Substitutions in a nanobody facing a DUF2007 domain-containing protein

The target is a DUF2007 domain-containing protein from a Nitrospirota bacterium; the sequence shown may be one domain of it.

Target sequence: MSREDEQGQQWVVFRTVYDPTEAAMIKDLLESGGIDVIVRSSKVTPYPVNIGRMGEVKILIRSSDLEEARKIIPED

The binder is a nanobody, which meets its target mainly through three loops, CDR1, CDR2 and CDR3. Its starting sequence is the first parent sequence.

Starting binder sequence: QVQLVESGGGLVQAGGSLRLSCAASGYTSSIVAMGWFRQAPGKEREGVAAMSRIIDATLYADSVKGRFTISRDKGKNTVYLQMDSLKPEDTATYYCAALSSLPRGRTSLQWGQGTQVTVSS

Predicted complex (target, then binder):
């Protein structure tokens, strides 16, 4: 029983972005549609002399929510 | 590829109302959501209101719920922000933003130039 739900309960990457403000907007829109969201980011380093690397911000949802998420934020 | 033009900002007394407009042009078929952010001097830009282009989902910052209303024109990529019961704390530059879907599951966020809203006490 619980094993059969593991695929539908897995956290999967729905979108990857590089702008924390964009990530926040995506998160808020998905949550307004009732979808649980985890946002994971790598560090953004704006100040070494050679400009720090942009970090990815990953937006994760439950795999069972993929179809509903696509209704809220459709793929192009 | 998407251009956003805000209008409707200005000076208003506390308790007053303003209506902001944001018209999108260019490659607008990629837009999946639009919204409003604001930034006061010395503060970070914060989300105010947003709505999905596809579904009728809207969201608001707690500080504006019940006072601000986001809406859109059918068949056009224009969104509005009706701001009622304005407070001095609402003073900020208001930016329109459009979230676009790109190939391979990517997205991008486009910004307008901003329009100033100043609420005097």

Both chains are numbered sequentially from their first residue, so binder numbers may differ from standard antibody schemes. The modelled site on the target combines a helix (around T21 to G33), a strand (V13 to V17) and the chain's last stretch (R70 to D76). It offers greasy patches such as M25, L29 and I72, acids such as E22 and E75, and exposed backbone. Every structure and every outcome below is computed; none has been measured in a laboratory.

Problem 1. The substitution is A33V, in CDR1 of the binder. In the parent sequence, A33 packs against L29 on the target helix. Is predicted binding to the target preserved, improved or reduced following A33V?

Solution. Reduced, by a wide margin. The model finds no reliable placement for V33, so there are no new contacts to read. Valine is bulkier than alanine, and perhaps this spot cannot take the extra size in this background. The parent sequence stays as it was.

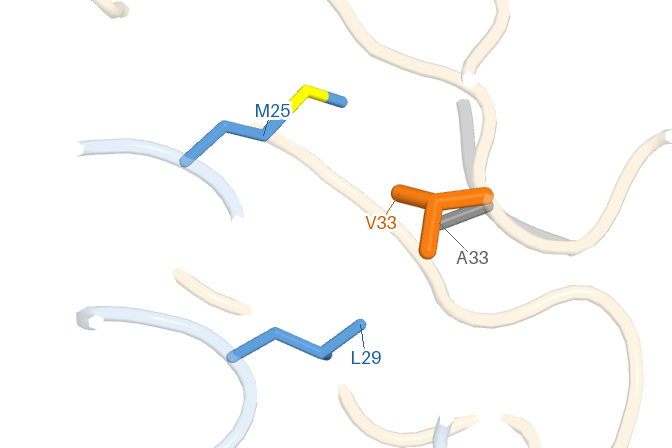
Close-up of A33V in the binder, with the old side chain in gray, the new one in orange and target residues M25 and L29 in blue. Dashes in these pictures mark polar contacts in a single prediction; only those that persist from model to model count as bonds in the text.

Problem 2. A33V returns, now joined by two more substitutions: A33V/A57L/G105R. A33 packs on target L29; A57, in CDR2, only grazes S32; G105, in CDR3, lies loosely near F14 and R15. Would this variant be predicted to bind the target better or worse than the parent sequence?

Solution. Better, and it becomes the new parent. V33 now packs on M25 and L29, and L57 on S32. R105 sits near target R70, a like charge that promises no obvious benefit. Larger greasy side chains at 33 and 57 probably fill space against the helix, but the three changes came together and the gain cannot be assigned to any one.

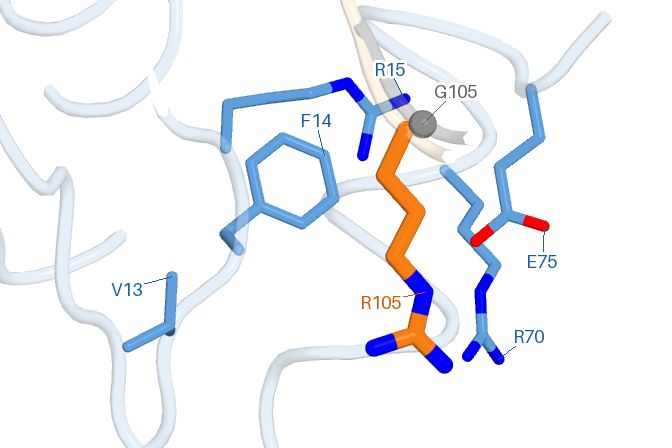
Close-up of G105R in the binder, with target residues V13, F14, R15, R70 and E75.

Problem 3. The variant is V33W/L57Q/S101Y. In the parent, V33 packs on target M25 and L29, L57 packs on S32, and the side chain of S101, in CDR3, hydrogen-bonds to the backbone of P74. Will these substitutions let the binder engage the target more strongly, as predicted?

Solution. No, far less strongly. None of the three new residues is placed with confidence. Two of them are much larger than what they replace, and crowding is a plausible cause, but the set cannot be untangled. The parent is kept.

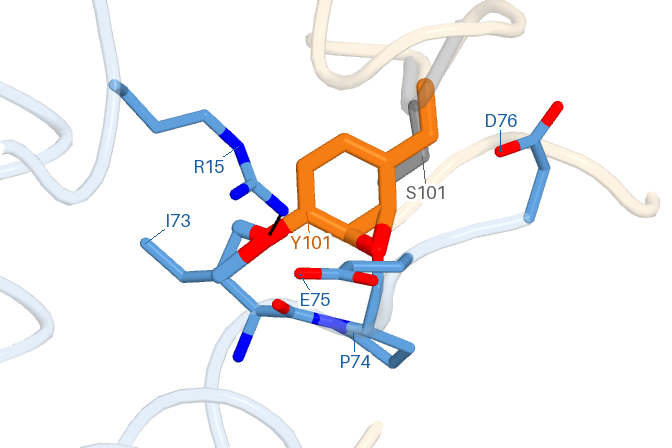
Close-up of S101Y in the binder, with target residues R15, I73, P74, E75 and D76.

Problem 4. The substitution is L99G, in CDR3. L99 packs on E22, M25 and I26 of the target helix. May I ask you to tell me whether the L99G variant is predicted to bind the target less or more avidly than the parent sequence?

Solution. Much less avidly. No dependable pose emerges for G99. Glycine has no side chain, so the likely loss is the greasy contact leucine made with the helix. The parent is kept.

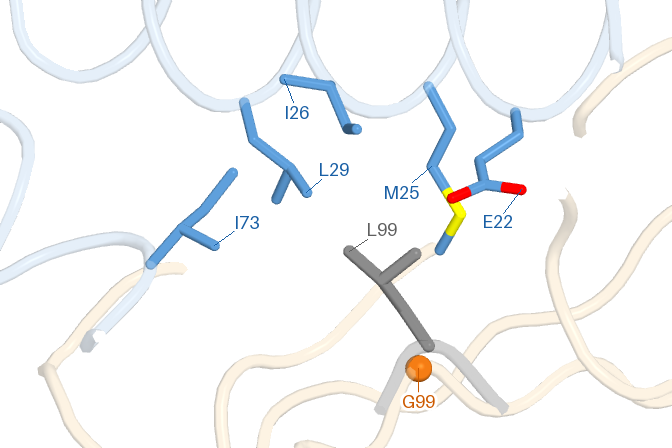
Close-up of L99G in the binder, laid onto the earlier design's pose, with target residues E22, M25, I26, L29 and I73.

Problem 5. The substitution is T107M, in CDR3. T107 hydrogen-bonds to target E22 and packs on I26. We would like to know, if possible, whether the T107M variant should be considered a predicted downgrade from the parent sequence.

Solution. Yes, a steep downgrade. M107 packs on R15, V17 and I73 instead, and the backbone of L109 gains a hydrogen bond to E22, while L99 loses its packing there. Methionine's side chain is a poor hydrogen-bonding partner, so the lost bond from position 107 to E22 probably matters more than the added greasy contact. The parent is kept.

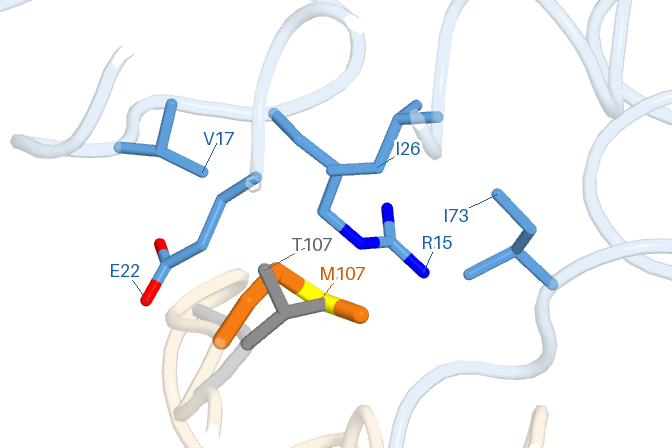
Close-up of T107M in the binder, with target residues R15, V17, E22, I26 and I73.

Problem 6. The same position, now T107Y. The parent's T107 still bonds to E22 and packs on I26 of the target. How is T107Y predicted to alter the way the binder recognises the target?

Solution. Recognition worsens greatly, and Y107 has no trustworthy placement. Tyrosine keeps a hydroxyl group, so polarity alone does not seem to be enough; its much greater size may be the trouble. The parent is kept.

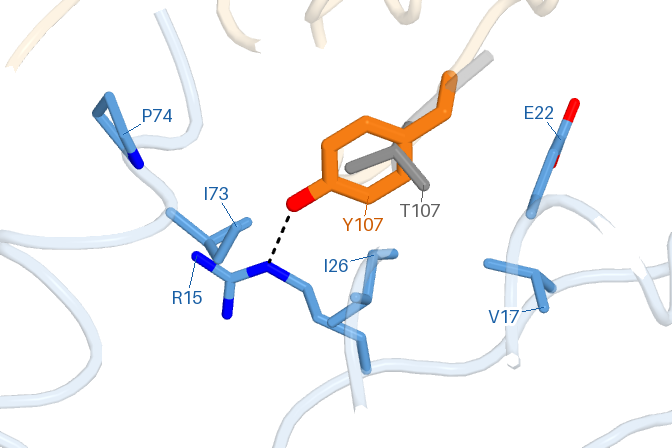
Close-up of T107Y in the binder, with target residues R15, V17, E22, I26, I73 and P74.

Problem 7. The substitution is R105I, in CDR3. In the parent's model, R105 shows only a like charge near target R70. Is predicted binding to the target preserved, improved or reduced following R105I?

Solution. Reduced, and severely. The model is unsure where I105 goes. Removing a charge beside R70 might have been expected to help, so the parent's contacts do not explain this result. The parent is kept.

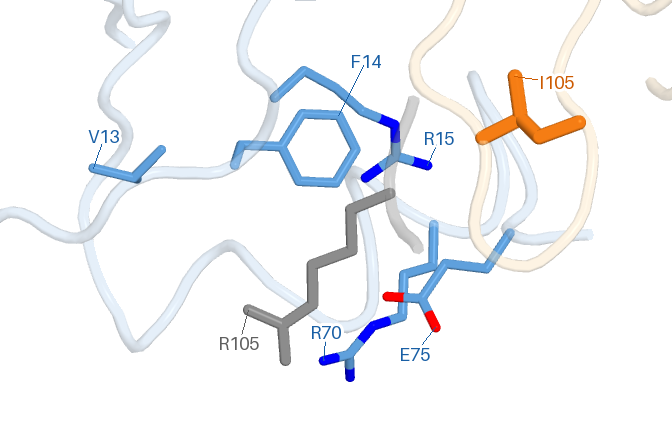
Close-up of R105I in the binder, laid onto the earlier design's pose, with target residues V13, F14, R15, R70 and E75.

Problem 8. The substitution is R53L, in CDR2. R53 makes no lasting contact with the target. Would the R53L variant be predicted to bind the target better or worse than the parent sequence?

Solution. Better, and it becomes the new parent. L53 touches nothing on the target either. The differences lie in its neighbours: S52 now packs on I72 and its side chain hydrogen-bonds to that residue's backbone, while L57 adds packing on L29. The effect may therefore be indirect, though the contacts do not show how.

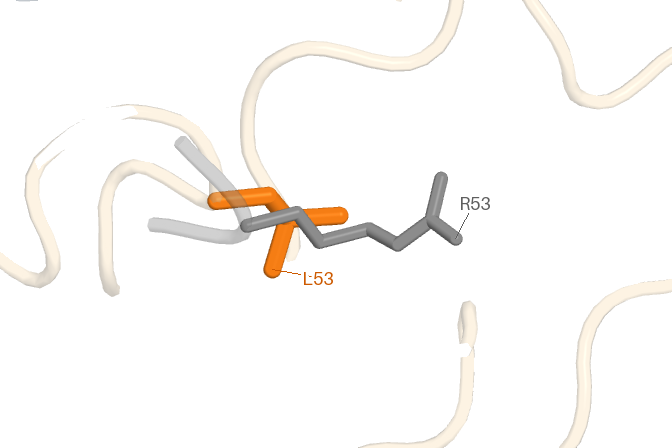
Close-up of R53L in the binder, where no target residue is close enough to be drawn.

Problem 9. The substitution is S101A, in CDR3. The side chain of S101 hydrogen-bonds to the backbone of target P74, and it packs on E75 and D76. Will S101A let the binder engage the target more strongly, as predicted?

Solution. No, less strongly. A101 keeps only the packing on D76, and nearby P103 loses its own contact with D76. Alanine has no hydroxyl group, so the missing bond to P74 is the likely cost. The parent is kept.

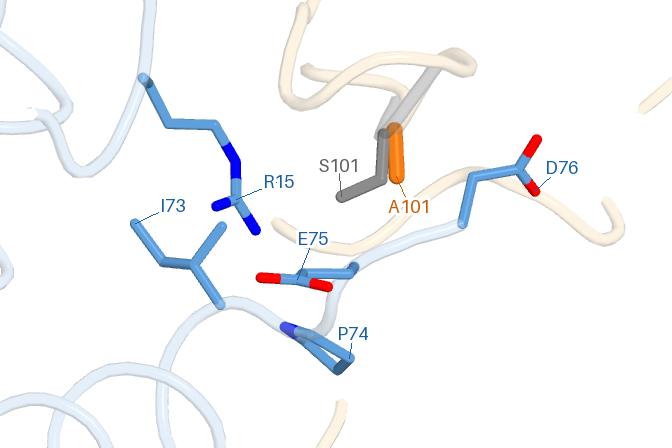
Close-up of S101A in the binder, with target residues R15, I73, P74, E75 and D76.

Problem 10. The substitution is L109H, in CDR3. L109 packs on target E22. May I ask you to tell me whether the L109H variant is predicted to bind the target less or more avidly than the parent sequence?

Solution. Far less avidly, even though H109 gains hydrogen bonds to D19 and E22 and packs on both. Elsewhere, S52 loses I72, I55 loses K71 and R105 loses R15. New polar contacts here seem not to repay what the rest of the interface gives up. The parent is kept.

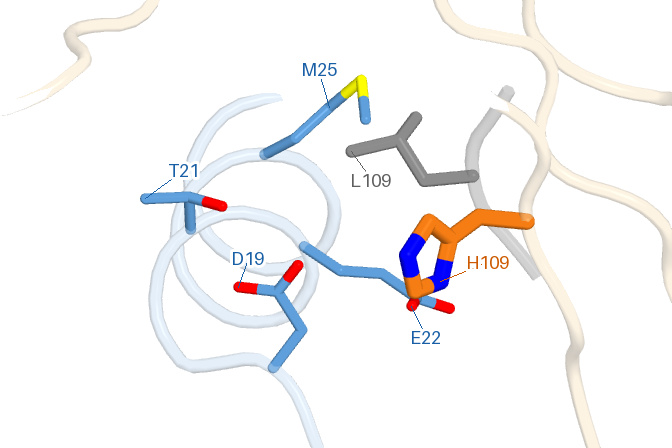
Close-up of L109H in the binder, with target residues D19, T21, E22 and M25.

Problem 11. The variant is I54T/L99H/R106P. I54, in CDR2, packs on target P74; L99 packs on E22 and I26; R106, in CDR3, packs on Y18. We would like to know, if possible, whether this variant should be considered a predicted downgrade from the parent sequence.

Solution. Yes, a large one. No new residue has a confident position. Two greasy residues became more polar, which may weaken packing, but the shares of the three changes cannot be separated. The parent is kept.

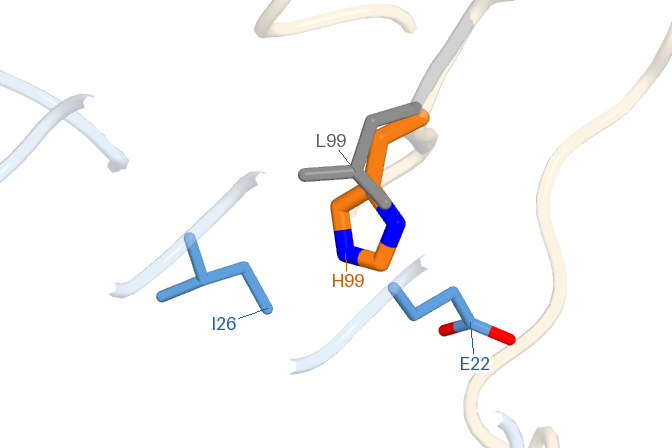
Close-up of L99H in the binder, laid onto the earlier design's pose, with target residues E22 and I26.

Problem 12. The substitution is R105E. In the current parent, R105 is well engaged: its side chain hydrogen-bonds to the backbone of target V13, its backbone pairs with that of T16, and it packs on F14 and R15. How is R105E predicted to alter the way the binder recognises the target?

Solution. Recognition worsens sharply. Those contacts vanish, and E105 sits near target E75. Two negative charges close together probably repel. The parent is kept.

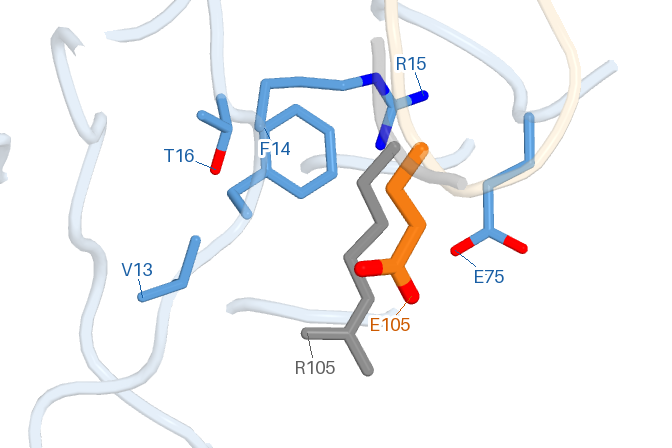
Close-up of R105E in the binder, with target residues V13, F14, R15, T16 and E75.

Problem 13. The substitution is R105G, which restores the starting residue. R105 has the same contacts with V13, F14, R15 and T16 as before. Is predicted binding to the target preserved, improved or reduced following R105G?

Solution. Reduced, though not as drastically as with glutamate. G105 only skims R15 and T16. Without a side chain it cannot replace arginine's packing or its bond to V13, the likely reason for the loss. The parent is kept.

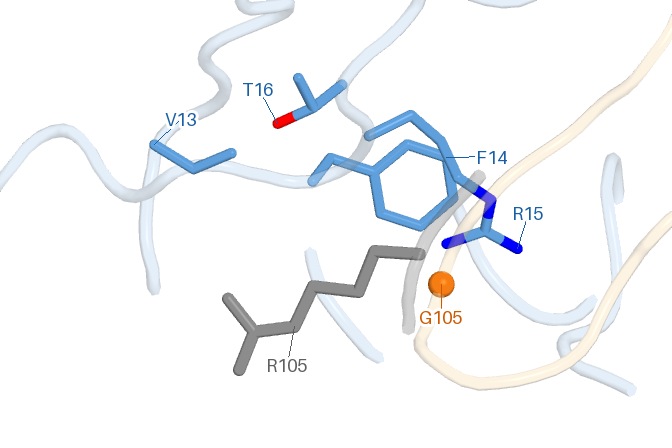
Close-up of R105G in the binder, with target residues V13, F14, R15 and T16.

Problem 14. The substitution is L59N, in CDR2. L59 packs on D28 and L29 of the target helix. Would the L59N variant be predicted to bind the target better or worse than the parent sequence?

Solution. Better, and it becomes the new parent. N59 keeps the packing on D28 and L29 and adds side-chain hydrogen bonds to S32 and to the backbone of D28. V33 also trades M25 for I73. A polar side chain probably suits this polar stretch of the helix.

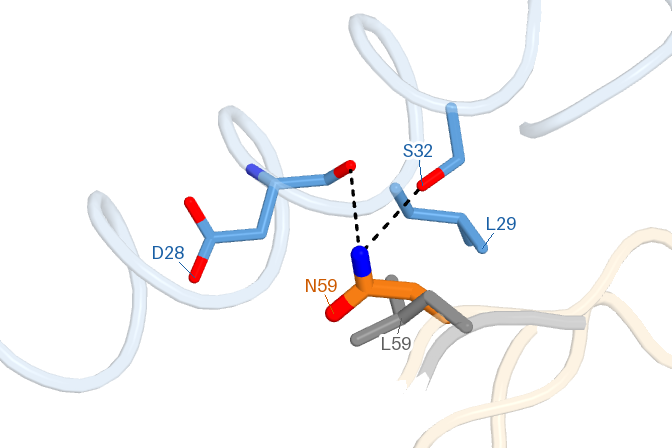
Close-up of L59N in the binder, with target residues D28, L29 and S32.

Problem 15. The substitution is V32W, in CDR1. V32 packs on target P74. Will V32W let the binder engage the target more strongly, as predicted?

Solution. No, much less strongly. W32 reaches I26, I73 and P74, and L109 gains contacts with T21 and E22. Yet V33 loses I73, S52 loses its packing on I72, and S101 loses its bond to P74. The large ring system probably displaces its neighbours. The parent is kept.

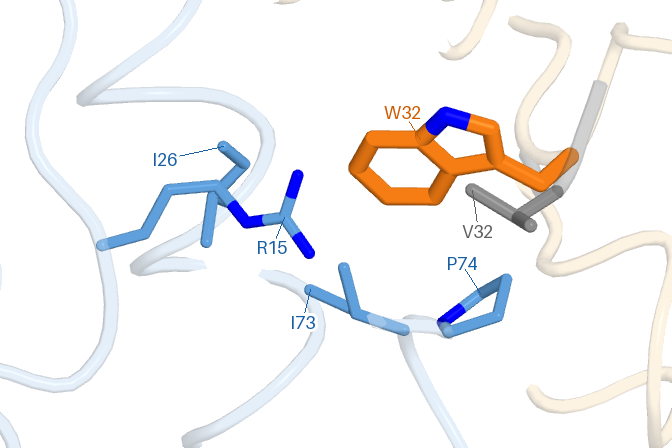
Close-up of V32W in the binder, with target residues R15, I26, I73 and P74.

Problem 16. The variant is G35P/S101D/R106I. G35, in CDR1, is only marginally near target M25; S101 bonds to the backbone of P74 and packs on E75 and D76; R106 lies loosely by R15 and T16. May I ask you to tell me whether this variant is predicted to bind the target less or more avidly than the parent sequence?

Solution. Much less avidly, with no reliable position for any new residue. An aspartate facing E75 and D76 would invite repulsion, but that is only one candidate among three changes. The parent is kept.

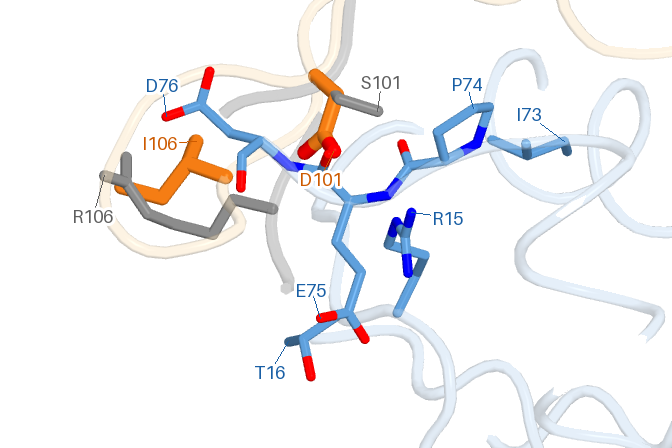
Close-up of S101D and R106I in the binder, laid onto the earlier design's pose, with target residues R15, T16, I73, P74, E75 and D76.

Problem 17. The substitution is I55L, in CDR2. I55 packs on target K71 and I72. We would like to know, if possible, whether the I55L variant should be considered a predicted downgrade from the parent sequence.

Solution. Yes, a downgrade. L55 still packs on K71 and I72; the one recorded loss is distant, where R105 no longer packs on R15. The two side chains are alike in size and greasiness, so the contacts explain little. The parent is kept.

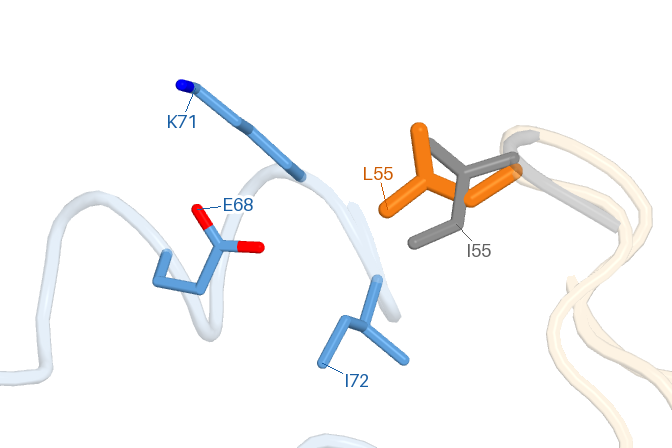
Close-up of I55L in the binder, with target residues E68, K71 and I72.

Problem 18. The substitution is R104G, in CDR3. R104 has no stable contact with the target. How is R104G predicted to alter the way the binder recognises the target?

Solution. Recognition is essentially unchanged. G104 makes no stable contact either, which fits a position that adds little at the interface. With no gain to carry forward, the parent is kept.

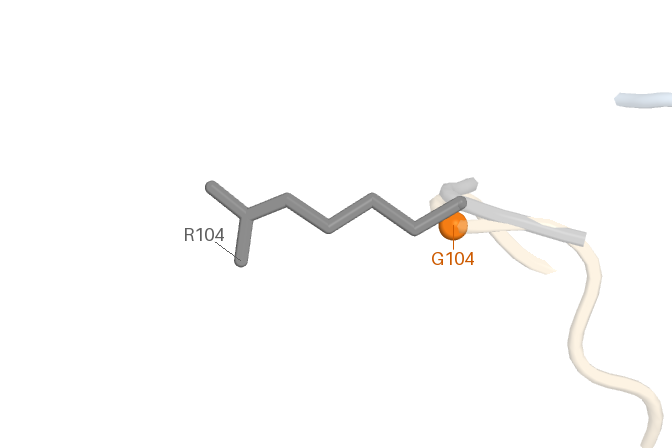
Close-up of R104G in the binder, where no target residue is close enough to be drawn.

Problem 19. The substitution is D56G, in CDR2. D56 likewise has no steady contact with the target. Is predicted binding to the target preserved, improved or reduced following D56G?

Solution. Preserved, near enough. G56 stays clear of the target as well, so little was at stake in the contacts. The parent is kept.

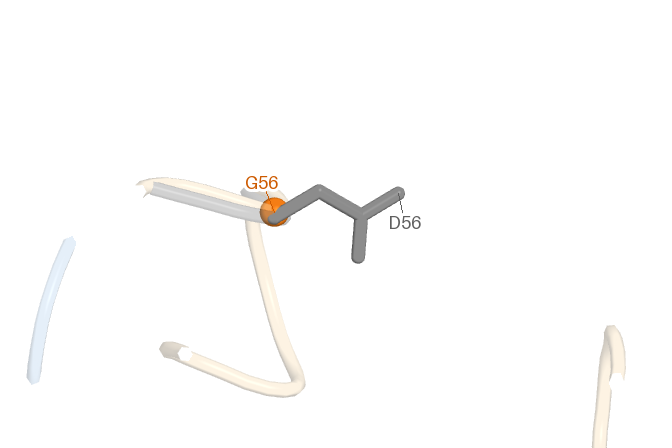
Close-up of D56G in the binder, where no target residue is close enough to be drawn.

The best design is therefore the parent that emerged from L59N. It carries A33V, R53L, A57L, L59N and G105R relative to the start, and is predicted to be far better than it.

Final binder sequence: QVQLVESGGGLVQAGGSLRLSCAASGYTSSIVVMGWFRQAPGKEREGVAAMSLIIDLTNYADSVKGRFTISRDKGKNTVYLQMDSLKPEDTATYYCAALSSLPRRRTSLQWGQGTQVTVSS

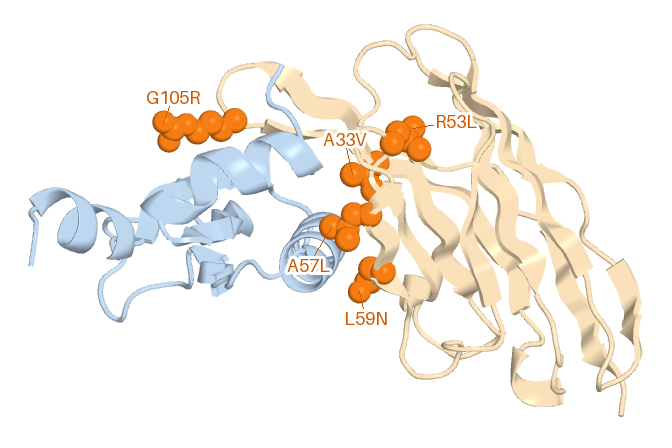
The whole final complex, with the target in pale blue, the binder in pale orange and the side chains that differ from the start as orange spheres.

What does this target want from a binder? The predictions favor a greasy core with polar contacts placed around it. Against the target helix, they favor leucine at binder position 99, where glycine fails alone and histidine fails in company, and leucine at 109, where histidine fails despite new hydrogen bonds. Position 59 favors asparagine, which both packs and bonds to the helix. Position 107 favors a small side chain that can bond to E22; methionine and tyrosine both fare badly.

Near the target's end, serine at 101 is favored for its bond to the backbone of P74. Alanine is worse there, while tyrosine and aspartate were tried only alongside other changes. Valine at 32 and isoleucine at 55 are also favored over the one alternative tried at each. On the strand side, arginine at 105 is favored over isoleucine, glutamate and glycine.

Some lessons are less certain. Valine at 33 hurts alone but belongs to a successful trio, so its value seems to depend on its surroundings. Leucine at 57 packs well, yet its own contribution was never isolated. Leucine at 53 helps without touching the target. Positions 56 and 104 tolerate glycine and look like poor places to seek gains. Above all, the predictions advise against oversized side chains in the packed center, against acids near E75, and against counting a new contact as progress before checking what its neighbours have lost.